# Side-chain swaps in a minibinder against a halobacterial helix-turn-helix regulator

The surface this binder covers is mostly one exposed helix, together with the loop leading into it and a patch near the target's N-terminus. The target is a helix-turn-helix transcriptional regulator from Halobacteria, and the binder is a helical protein of 89 residues.

Target sequence: MNDLTGFQRDLLFVCAGHDHPSGQDIKAHIEEYLGGEVNNGRLYPNLDILVEAGLVEKGTLDQRTNYYELTEEGRRAIRQRWAWERRQHSRASDARSDNTVGSSAD

Starting binder: SEEEEDDDDDDDYLKDFVKYVKEELAELKEIADKGNKEDAREPLQEEHDEQKSIYNYYKKKPNSKKIKELLEAIEALLEKIEELMEELS

Modelled complex:
């Protein structure tokens, strides 16, 4: 996760959210997230980087179509990022809660 | 036997990559010519980081003609980004 660009991280999360997505499935999902078109020349090299890093595994759906799925390392990286993000969000909620000191009426 | 993979997979990436590079260069030039140069600083750095990541990946691959062309295209893009970043500094 630490060596990934933002785009590569986004692609990893797209792979996590779908069952055996093809490259074009991933493209459609990432385009919706970013609000714009993603060129295949950008998409596929970045997917292949995730495969080389051992975070994603490339397999075959049929003779013409490949899919990309998380490896165990990829799932671990996602869990670590989620845990960190959850902690940051909880800190923001705790900061707001500090302003409710007098709400212990019951 | 004709165990030819679809060698076009590499060709597809090259054609799409060249198109991608041209589009990115045009956008960066438009930002540099028209927009607030401070607004371009962060996008230029992000593009540079991404292209450097792709470059490092492909330079480890067997040095085929297609890989060489990809690396040359990435180098050209990195040079343009660096020129624009220098103009903004």
């Amino acid at each position: 996760m630490n060596d990934l660009t933002g785009f590569q991280r986004d692609l990893l999360f797209v792979c996590a959210g779908h069952d055996h997505p093809s490259g074009q499935d991933i493209k459609a999902h990432i385009e919706e997230y970013l609000g714009g078109e993603v060129n295949n020349g950008r998409l596929y090299p970045n997917l292949d980087i995730l495969v080389e890093a051992g975070l994603v595994e490339k397999g075959t759906l049929d003779q013409r179509t490949n899919y990309y799925e998380l490896t165990e390392e990829g799932r671990r990286a996602i869990r670590q990022r989620w845990a960190w993000e959850r902690r940051q969000h909880s800190r923001a909620s705790d900061a707001r809660s500090d302003n409710t000191v007098g709400s212990s009426a019951d | 036997s004709e165990e030819e993979e679809d060698d076009d997979d590499d060709d597809d990436y090259l054609k799409d990559f060249v198109k991608y590079v041209k589009e990115e260069l045009a956008e960066l030039k438009e930002i540099a010519d028209k927009g607030n140069k401070e607004d371009a600083r962060e996008p230029l750095q992000e593009e540079h980081d991404e292209q450097k990541s792709i470059y490092n990946y492909y330079k480890k691959k067997p040095n085929s003609k297609k890989i060489k062309e990809l690396l040359e295209a990435i180098e050209a893009l990195l040079e343009k980004i660096e020129e624009l970043m220098e103009e903004l500094s």

On the binder's first helix, Y13, D16 and F17 lie against target Y44, N40 and G41, respectively, and Y20 covers target N39 and R42. On the second helix, E50 pairs with target R42, hydrogen bonds to N46 and touches F7, while S53 hydrogen bonds to target Q8. Further along, binder I54 and Y58 meet target P45, and Y57 spans target D48, I49 and E52.

All structures and changes in binding described here are computed, and none has been checked by measurement. Each mutant is built on, and compared with, the best design so far, which I call the baseline.

## Y20I/Y58W

According to the structural model, Y20I/Y58W decreases binding to the target. On the first helix, isoleucine keeps the tyrosine's contact with target N39 but no longer reaches R42. On the second, the tryptophan rests on target P45 much as Y58 does. The binder also shifts, bringing its Y13 against target G41. Losing the ring beside R42 is a plausible cost, though either swap could be responsible.

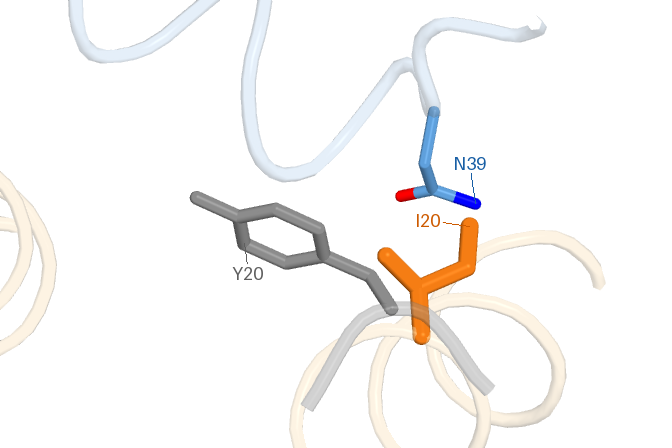
Y20I near target N39, with the old binder laid onto the new pose; in the close-ups, old side chains are gray, new ones orange and target residues blue. The close-ups each come from a single predicted structure, whose polar contacts are dashed; the text follows the consensus of the predictions, so the two can differ.

## K19F/E50D

Grafting K19F/E50D onto the baseline is predicted to loosen its grip severely. The mutant has no reliable placement, so only the old contacts can guide us. Binder K19 merely grazes target N39, whereas E50 engages F7, R42 and N46. Aspartate keeps the charge but is one methylene shorter, and I suspect it cannot serve all those partners, although the new phenylalanine may contribute too.

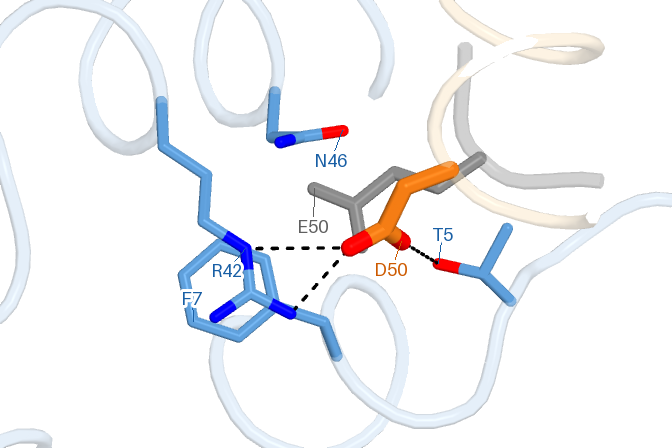
E50D with target T5, F7, R42 and N46.

## K19A/K61Q

The model suggests that K19A/K61Q leaves affinity higher than before. Both lysines are marginal: K19 brushes target N39, and K61, in a binder loop, brushes target E52. Neither replacement makes a lasting contact, so the interface does not explain the gain. Alanine may help by favoring the helix. Both swaps enter the baseline.

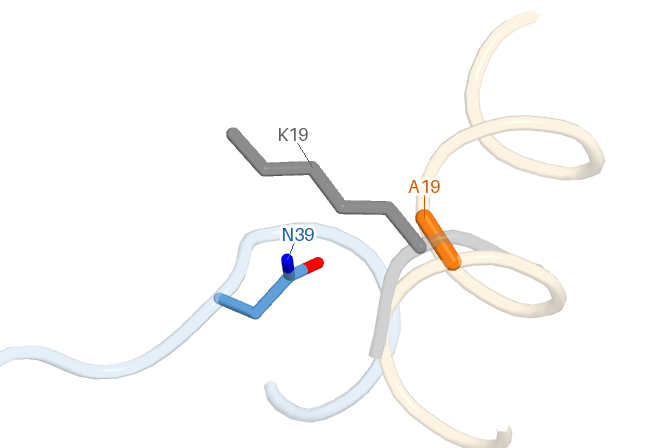
K19A beside target N39.

## D9E/P62K

D9E/P62K makes predicted binding weaker. Neither position, on the first helix or in the loop, holds on to the target before or after. Elsewhere, binder E50 settles against target R42 but leaves F7, and binder D16 and Y58 lose target N40 and P45. Removing a proline could relax the loop, but the cause is unclear.

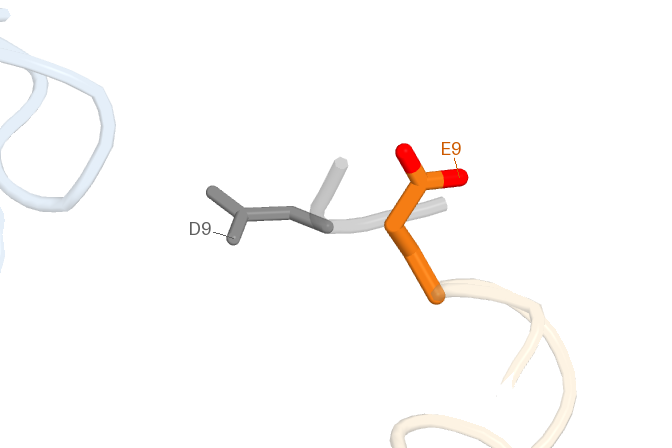
D9E with the old binder laid onto the new pose and no target residue close enough to draw.

## D10R/D49Q

If the binder takes on D10R/D49Q, its engagement with the target will likely be impaired. Binder D10 has no stable partner, and the arginine replacing it puts a positive charge near target K58. On the second helix, glutamine turns a glancing contact with target T5 into real packing, and binder I54 closes on target P45. Repulsion from K58 may outweigh these additions.

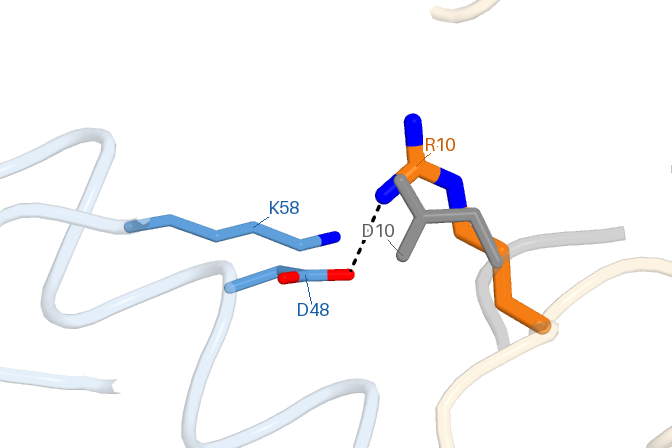
D10R with target D48 and K58.

## Y13L/Y57I

According to the structural model, Y13L/Y57I sharply decreases binding. The leucine trades target Y44 for P45. The isoleucine keeps target I49 and E52 but loses D48. Binder I54 gains packing on target P45, while E50 comes away from F7. A short, branched side chain probably cannot cover the stretch of helix that the Y57 ring does, though the swap at 13 may share the blame.

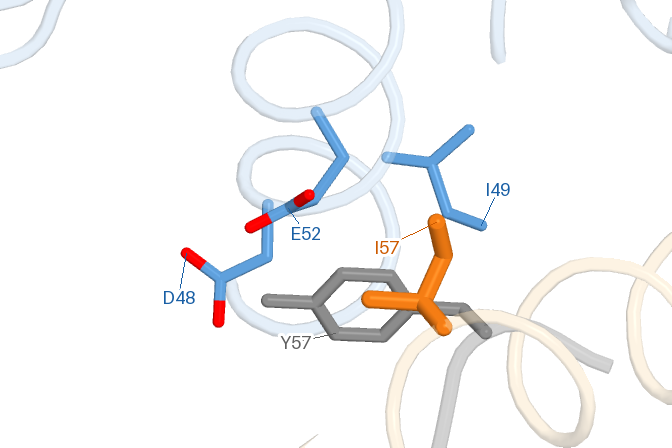
Y57I against target D48, I49 and E52.

## D9T/D16K

Grafting D9T/D16K onto the baseline loosens its predicted grip. Position 9 stays clear of the target. At 16, the aspartate's packing against target N40 gives way to a lysine that only skims G41, and a new hydrogen bond from binder Y20 to target R42 does not rescue the mutant. The lost packing or the reversed charge could be the cost.

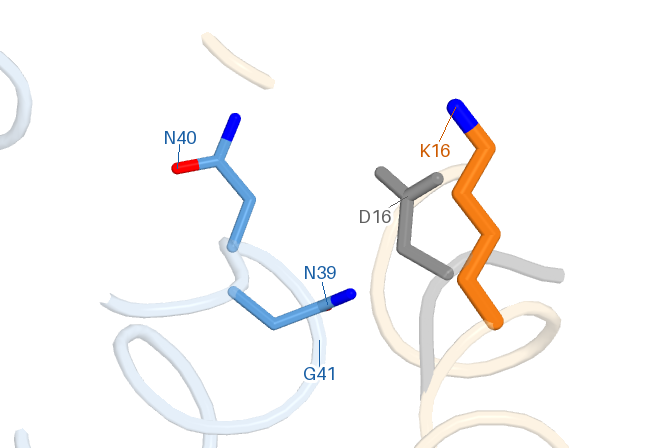
D16K near target N39, N40 and G41.

## D16S/F17K

The model suggests that D16S/F17K leaves affinity far lower than before, and it cannot position the mutant with confidence. In the baseline, binder D16 meets target N40 and F17 lies over G41 and P45. Glycine and proline present an exposed backbone and a small nonpolar ring, a natural seat for phenylalanine and presumably a poor one for a charged lysine. The serine's share cannot be separated out.

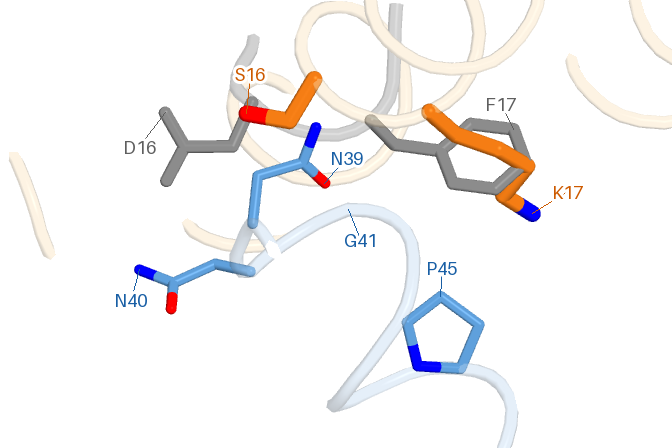
F17K and D16S with target N39, N40, G41 and P45.

## D10N/Y57V

D10N/Y57V makes computed binding much weaker. Position 10 has no steady partner either way. Valine at 57, like isoleucine earlier, holds target I49 and E52 but misses D48. Binder Y58 now hydrogen bonds to D48 and I54 packs against target P45, but binder D16 and E50 lose target N40 and F7. The same deficit in two different pairings suggests that the tyrosine's reach matters.

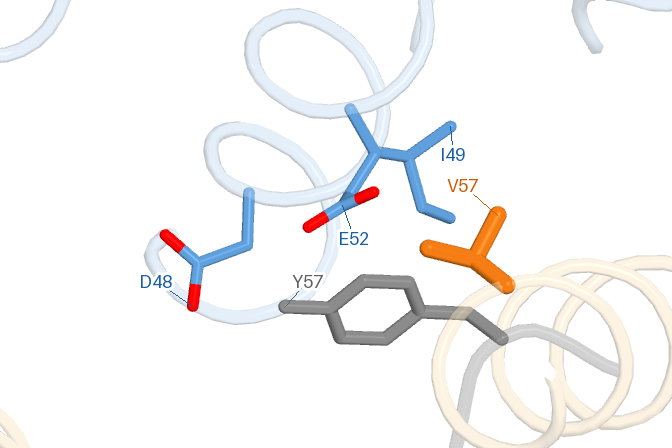
Y57V against target D48, I49 and E52.

## D7Y/Y20T

If the binder takes on D7Y/Y20T, its engagement is expected to be badly impaired. The new tyrosine at 7 finds no more of the target than the aspartate does. Threonine at 20 touches and hydrogen bonds to target N39 but gives up R42. Again binder I54 gains target P45 and E50 loses F7. A small polar group seems a poor substitute for a broad ring here.

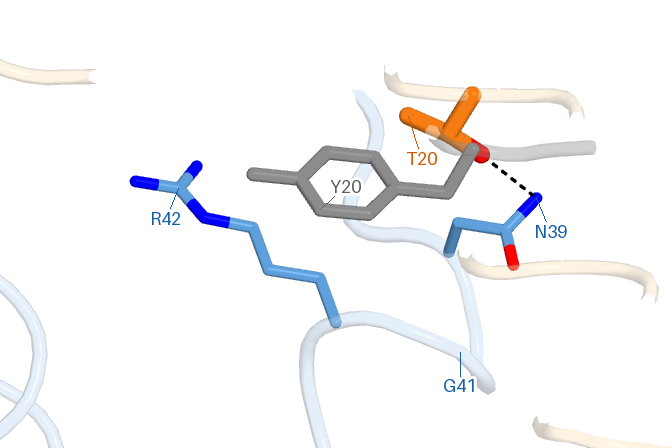
Y20T with target N39, G41 and R42.

## Y20L/I54N

According to the structural model, Y20L/I54N greatly decreases binding. Leucine retains both target N39 and R42, so simply reaching the arginine does not guarantee a good result. On the second helix, asparagine grazes target P45, N46 and I49 just as isoleucine does, but puts an amide near largely nonpolar surface. Binder D16 and E50 also lose target N40 and F7. Either the missing ring or the added polarity could account for the drop.

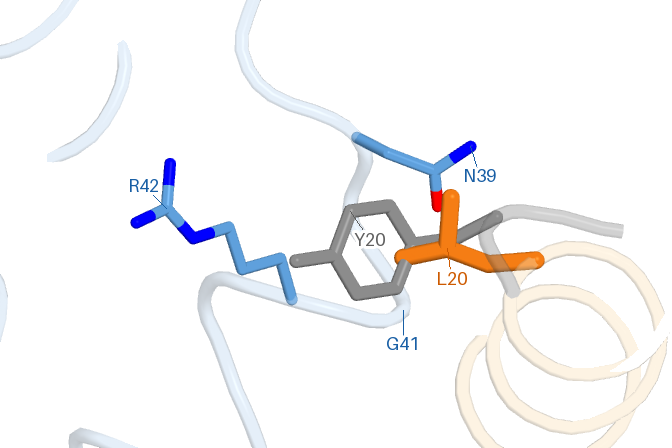
Y20L with target N39, G41 and R42.

## D7E/D16N

Grafting D7E/D16N onto the baseline is expected to loosen its grip. Position 7 remains out of contact. Residue 16 exchanges packing on target N40 for a backbone hydrogen bond with N39, the binder shifts, and its Y20 hydrogen bonds to target R42. Asparagine is about the size of aspartate, so the charge may matter, perhaps because target R42 is in the neighborhood.

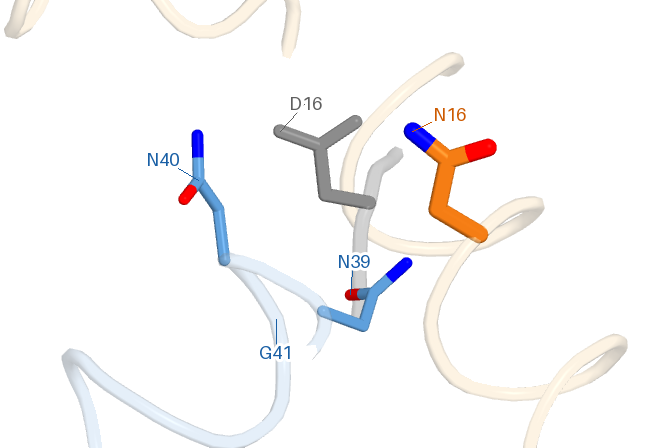
D16N near target N39, N40 and G41.

## E5A/Y13K

The model suggests that E5A/Y13K raises affinity. The binder moves, and where Y13 rests on target Y44, the lysine instead forms a salt bridge with target D48, although it also comes near the like charge of K58. Alanine at 5 only brushes target Q24, where the glutamate has no steady contact. The salt bridge is the likelier source of the gain, and both swaps are carried forward.

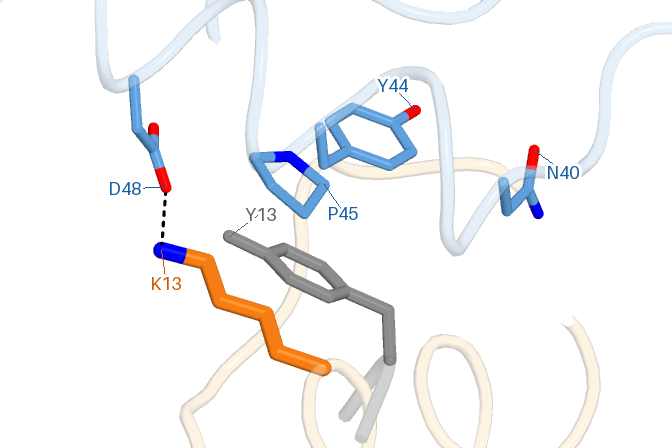
Y13K with target N40, Y44, P45 and D48.

## D9E/L70A

D9E/L70A makes predicted binding stronger. The aspartate at 9 has no lasting partner, but glutamate now forms a salt bridge with target K58 and a hydrogen bond with N66, both on strands. Binder K13 adds packing on target Y44 and E50 on R42, while binder D16 loses target N40 and E23 loses a hydrogen bond to N39. Position 70, on the third helix, stays off the interface.

Paired with P62K, the same D9E reaches nothing. I infer that the shift accompanying E5A/Y13K brings K58 within range, and that the acid may ease the repulsion between that lysine and binder K13. L70A could still help indirectly, and both swaps join the baseline.

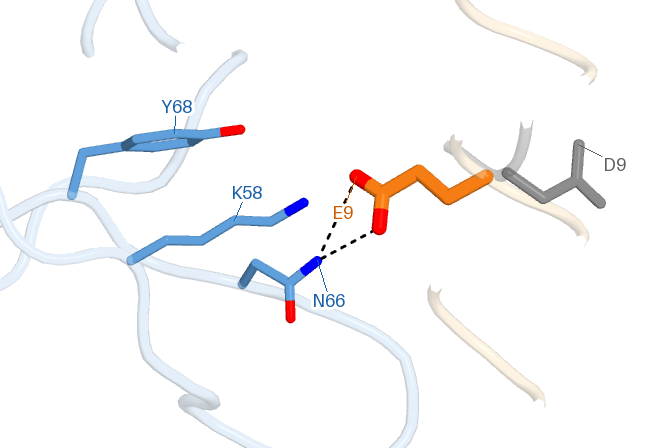
D9E with target K58, N66 and Y68.

## S53D/I54Y

If the binder takes on S53D/I54Y, its engagement will likely suffer. Aspartate keeps the serine's hydrogen bond to target Q8 and adds packing on T5. Tyrosine keeps target I49 but leaves P45 to pack against and hydrogen bond with N46. Meanwhile binder E50 loses its hold on N46 and its packing on R42. The larger ring appears to displace E50 from a valuable partner.

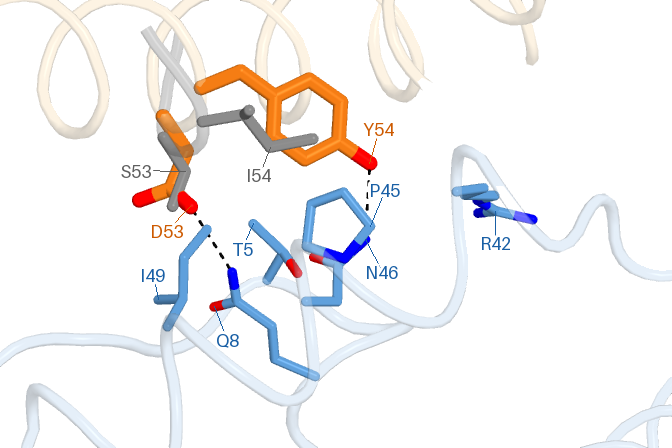
I54Y and S53D with target T5, Q8, R42, P45, N46 and I49.

## D16R/S53A

According to the structural model, D16R/S53A decreases binding drastically, leaving no trustworthy arrangement of the complex. Alanine lacks the hydroxyl that binder S53 offers to target Q8. By now D16 only skims target G41, but arginine would bring bulk and positive charge toward the region around target R42. Both explanations are plausible, and this mutant cannot distinguish them.

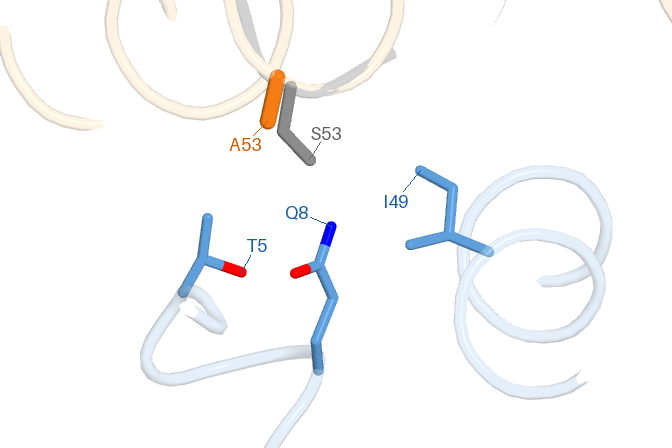
S53A with target T5, Q8 and I49, the mutant laid onto the earlier design's pose.

## F17Y/Y20F

Grafting F17Y/Y20F onto the baseline loosens its modelled grip. Moving a hydroxyl from one ring to the other rearranges the interface: residue 17 leaves target P45 and takes over N39, G41 and R42, while residue 20 loses steady contact. Binder Y57 gains target P45 and a hydrogen bond to D48. However, binder K13 abandons target Y44 and the D48 salt bridge for N40, and E9 loses target N66. The shift seems to undo much of the network at the start of the first helix.

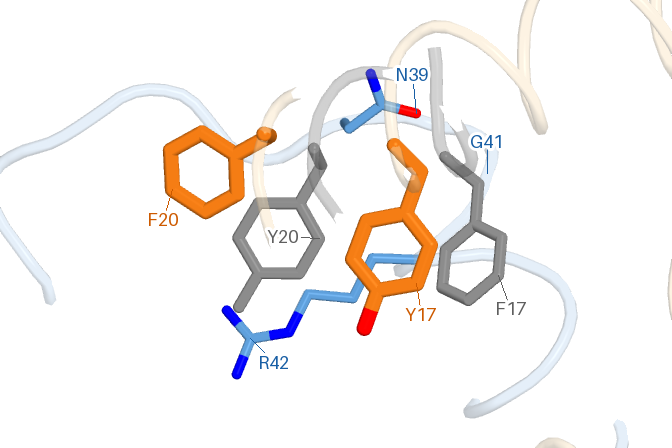
F17Y and Y20F with target N39, G41 and R42, the old binder laid onto the new pose.

## The resulting design

The best design overall carries E5A/D9E/Y13K/K19A/K61Q/L70A. It is predicted to bind far better than the starting binder, with a confidently modelled interface.

Final binder: SEEEADDDEDDDKLKDFVAYVKEELAELKEIADKGNKEDAREPLQEEHDEQKSIYNYYKKQPNSKKIKEALEAIEALLEKIEELMEELS

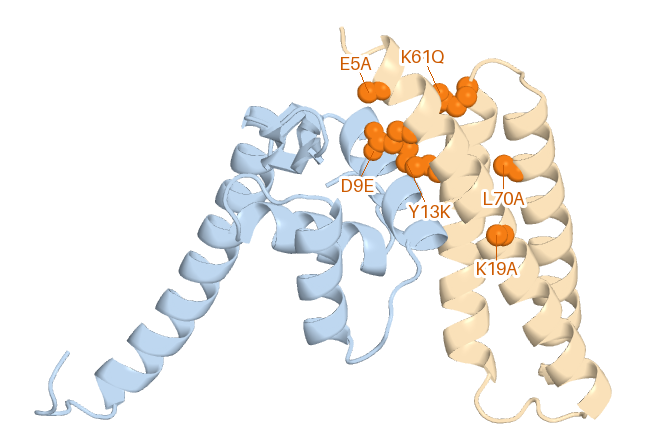
The whole final complex, with the target pale blue, the binder pale orange and the side chains that differ from the start as orange spheres.

## What this target wants

Because every mutant changes two residues, the preferences at single positions are inferences. On the binder's first helix, the predictions favor a long acid at 9 for target K58 and N66, together with a lysine at 13 that lies on target Y44 and pairs with D48. They also favor phenylalanine at 17 over target P45, and tyrosine at 20 across N39, G41 and R42.

On the second helix, they favor a full-length glutamate at 50 for target F7, R42 and N46, and a small hydrogen-bonding residue at 53 for Q8. Position 54 suits a moderately sized hydrophobe against target P45 and I49, and 57 suits a tyrosine spanning D48, I49 and E52. Binder K60 completes the interface with a salt bridge to target E52.

The predictions argue against small or aliphatic replacements for binder Y20 and Y57, shortening E50, a charge at 17, a polar or bulky residue at 54, and arginine at 10. Binder D16 is best left alone, since every mutant replacing it fares worse, even though it makes little contact in the final complex. Extra hydrogen bonds do not appear to pay when they come at the expense of this arrangement.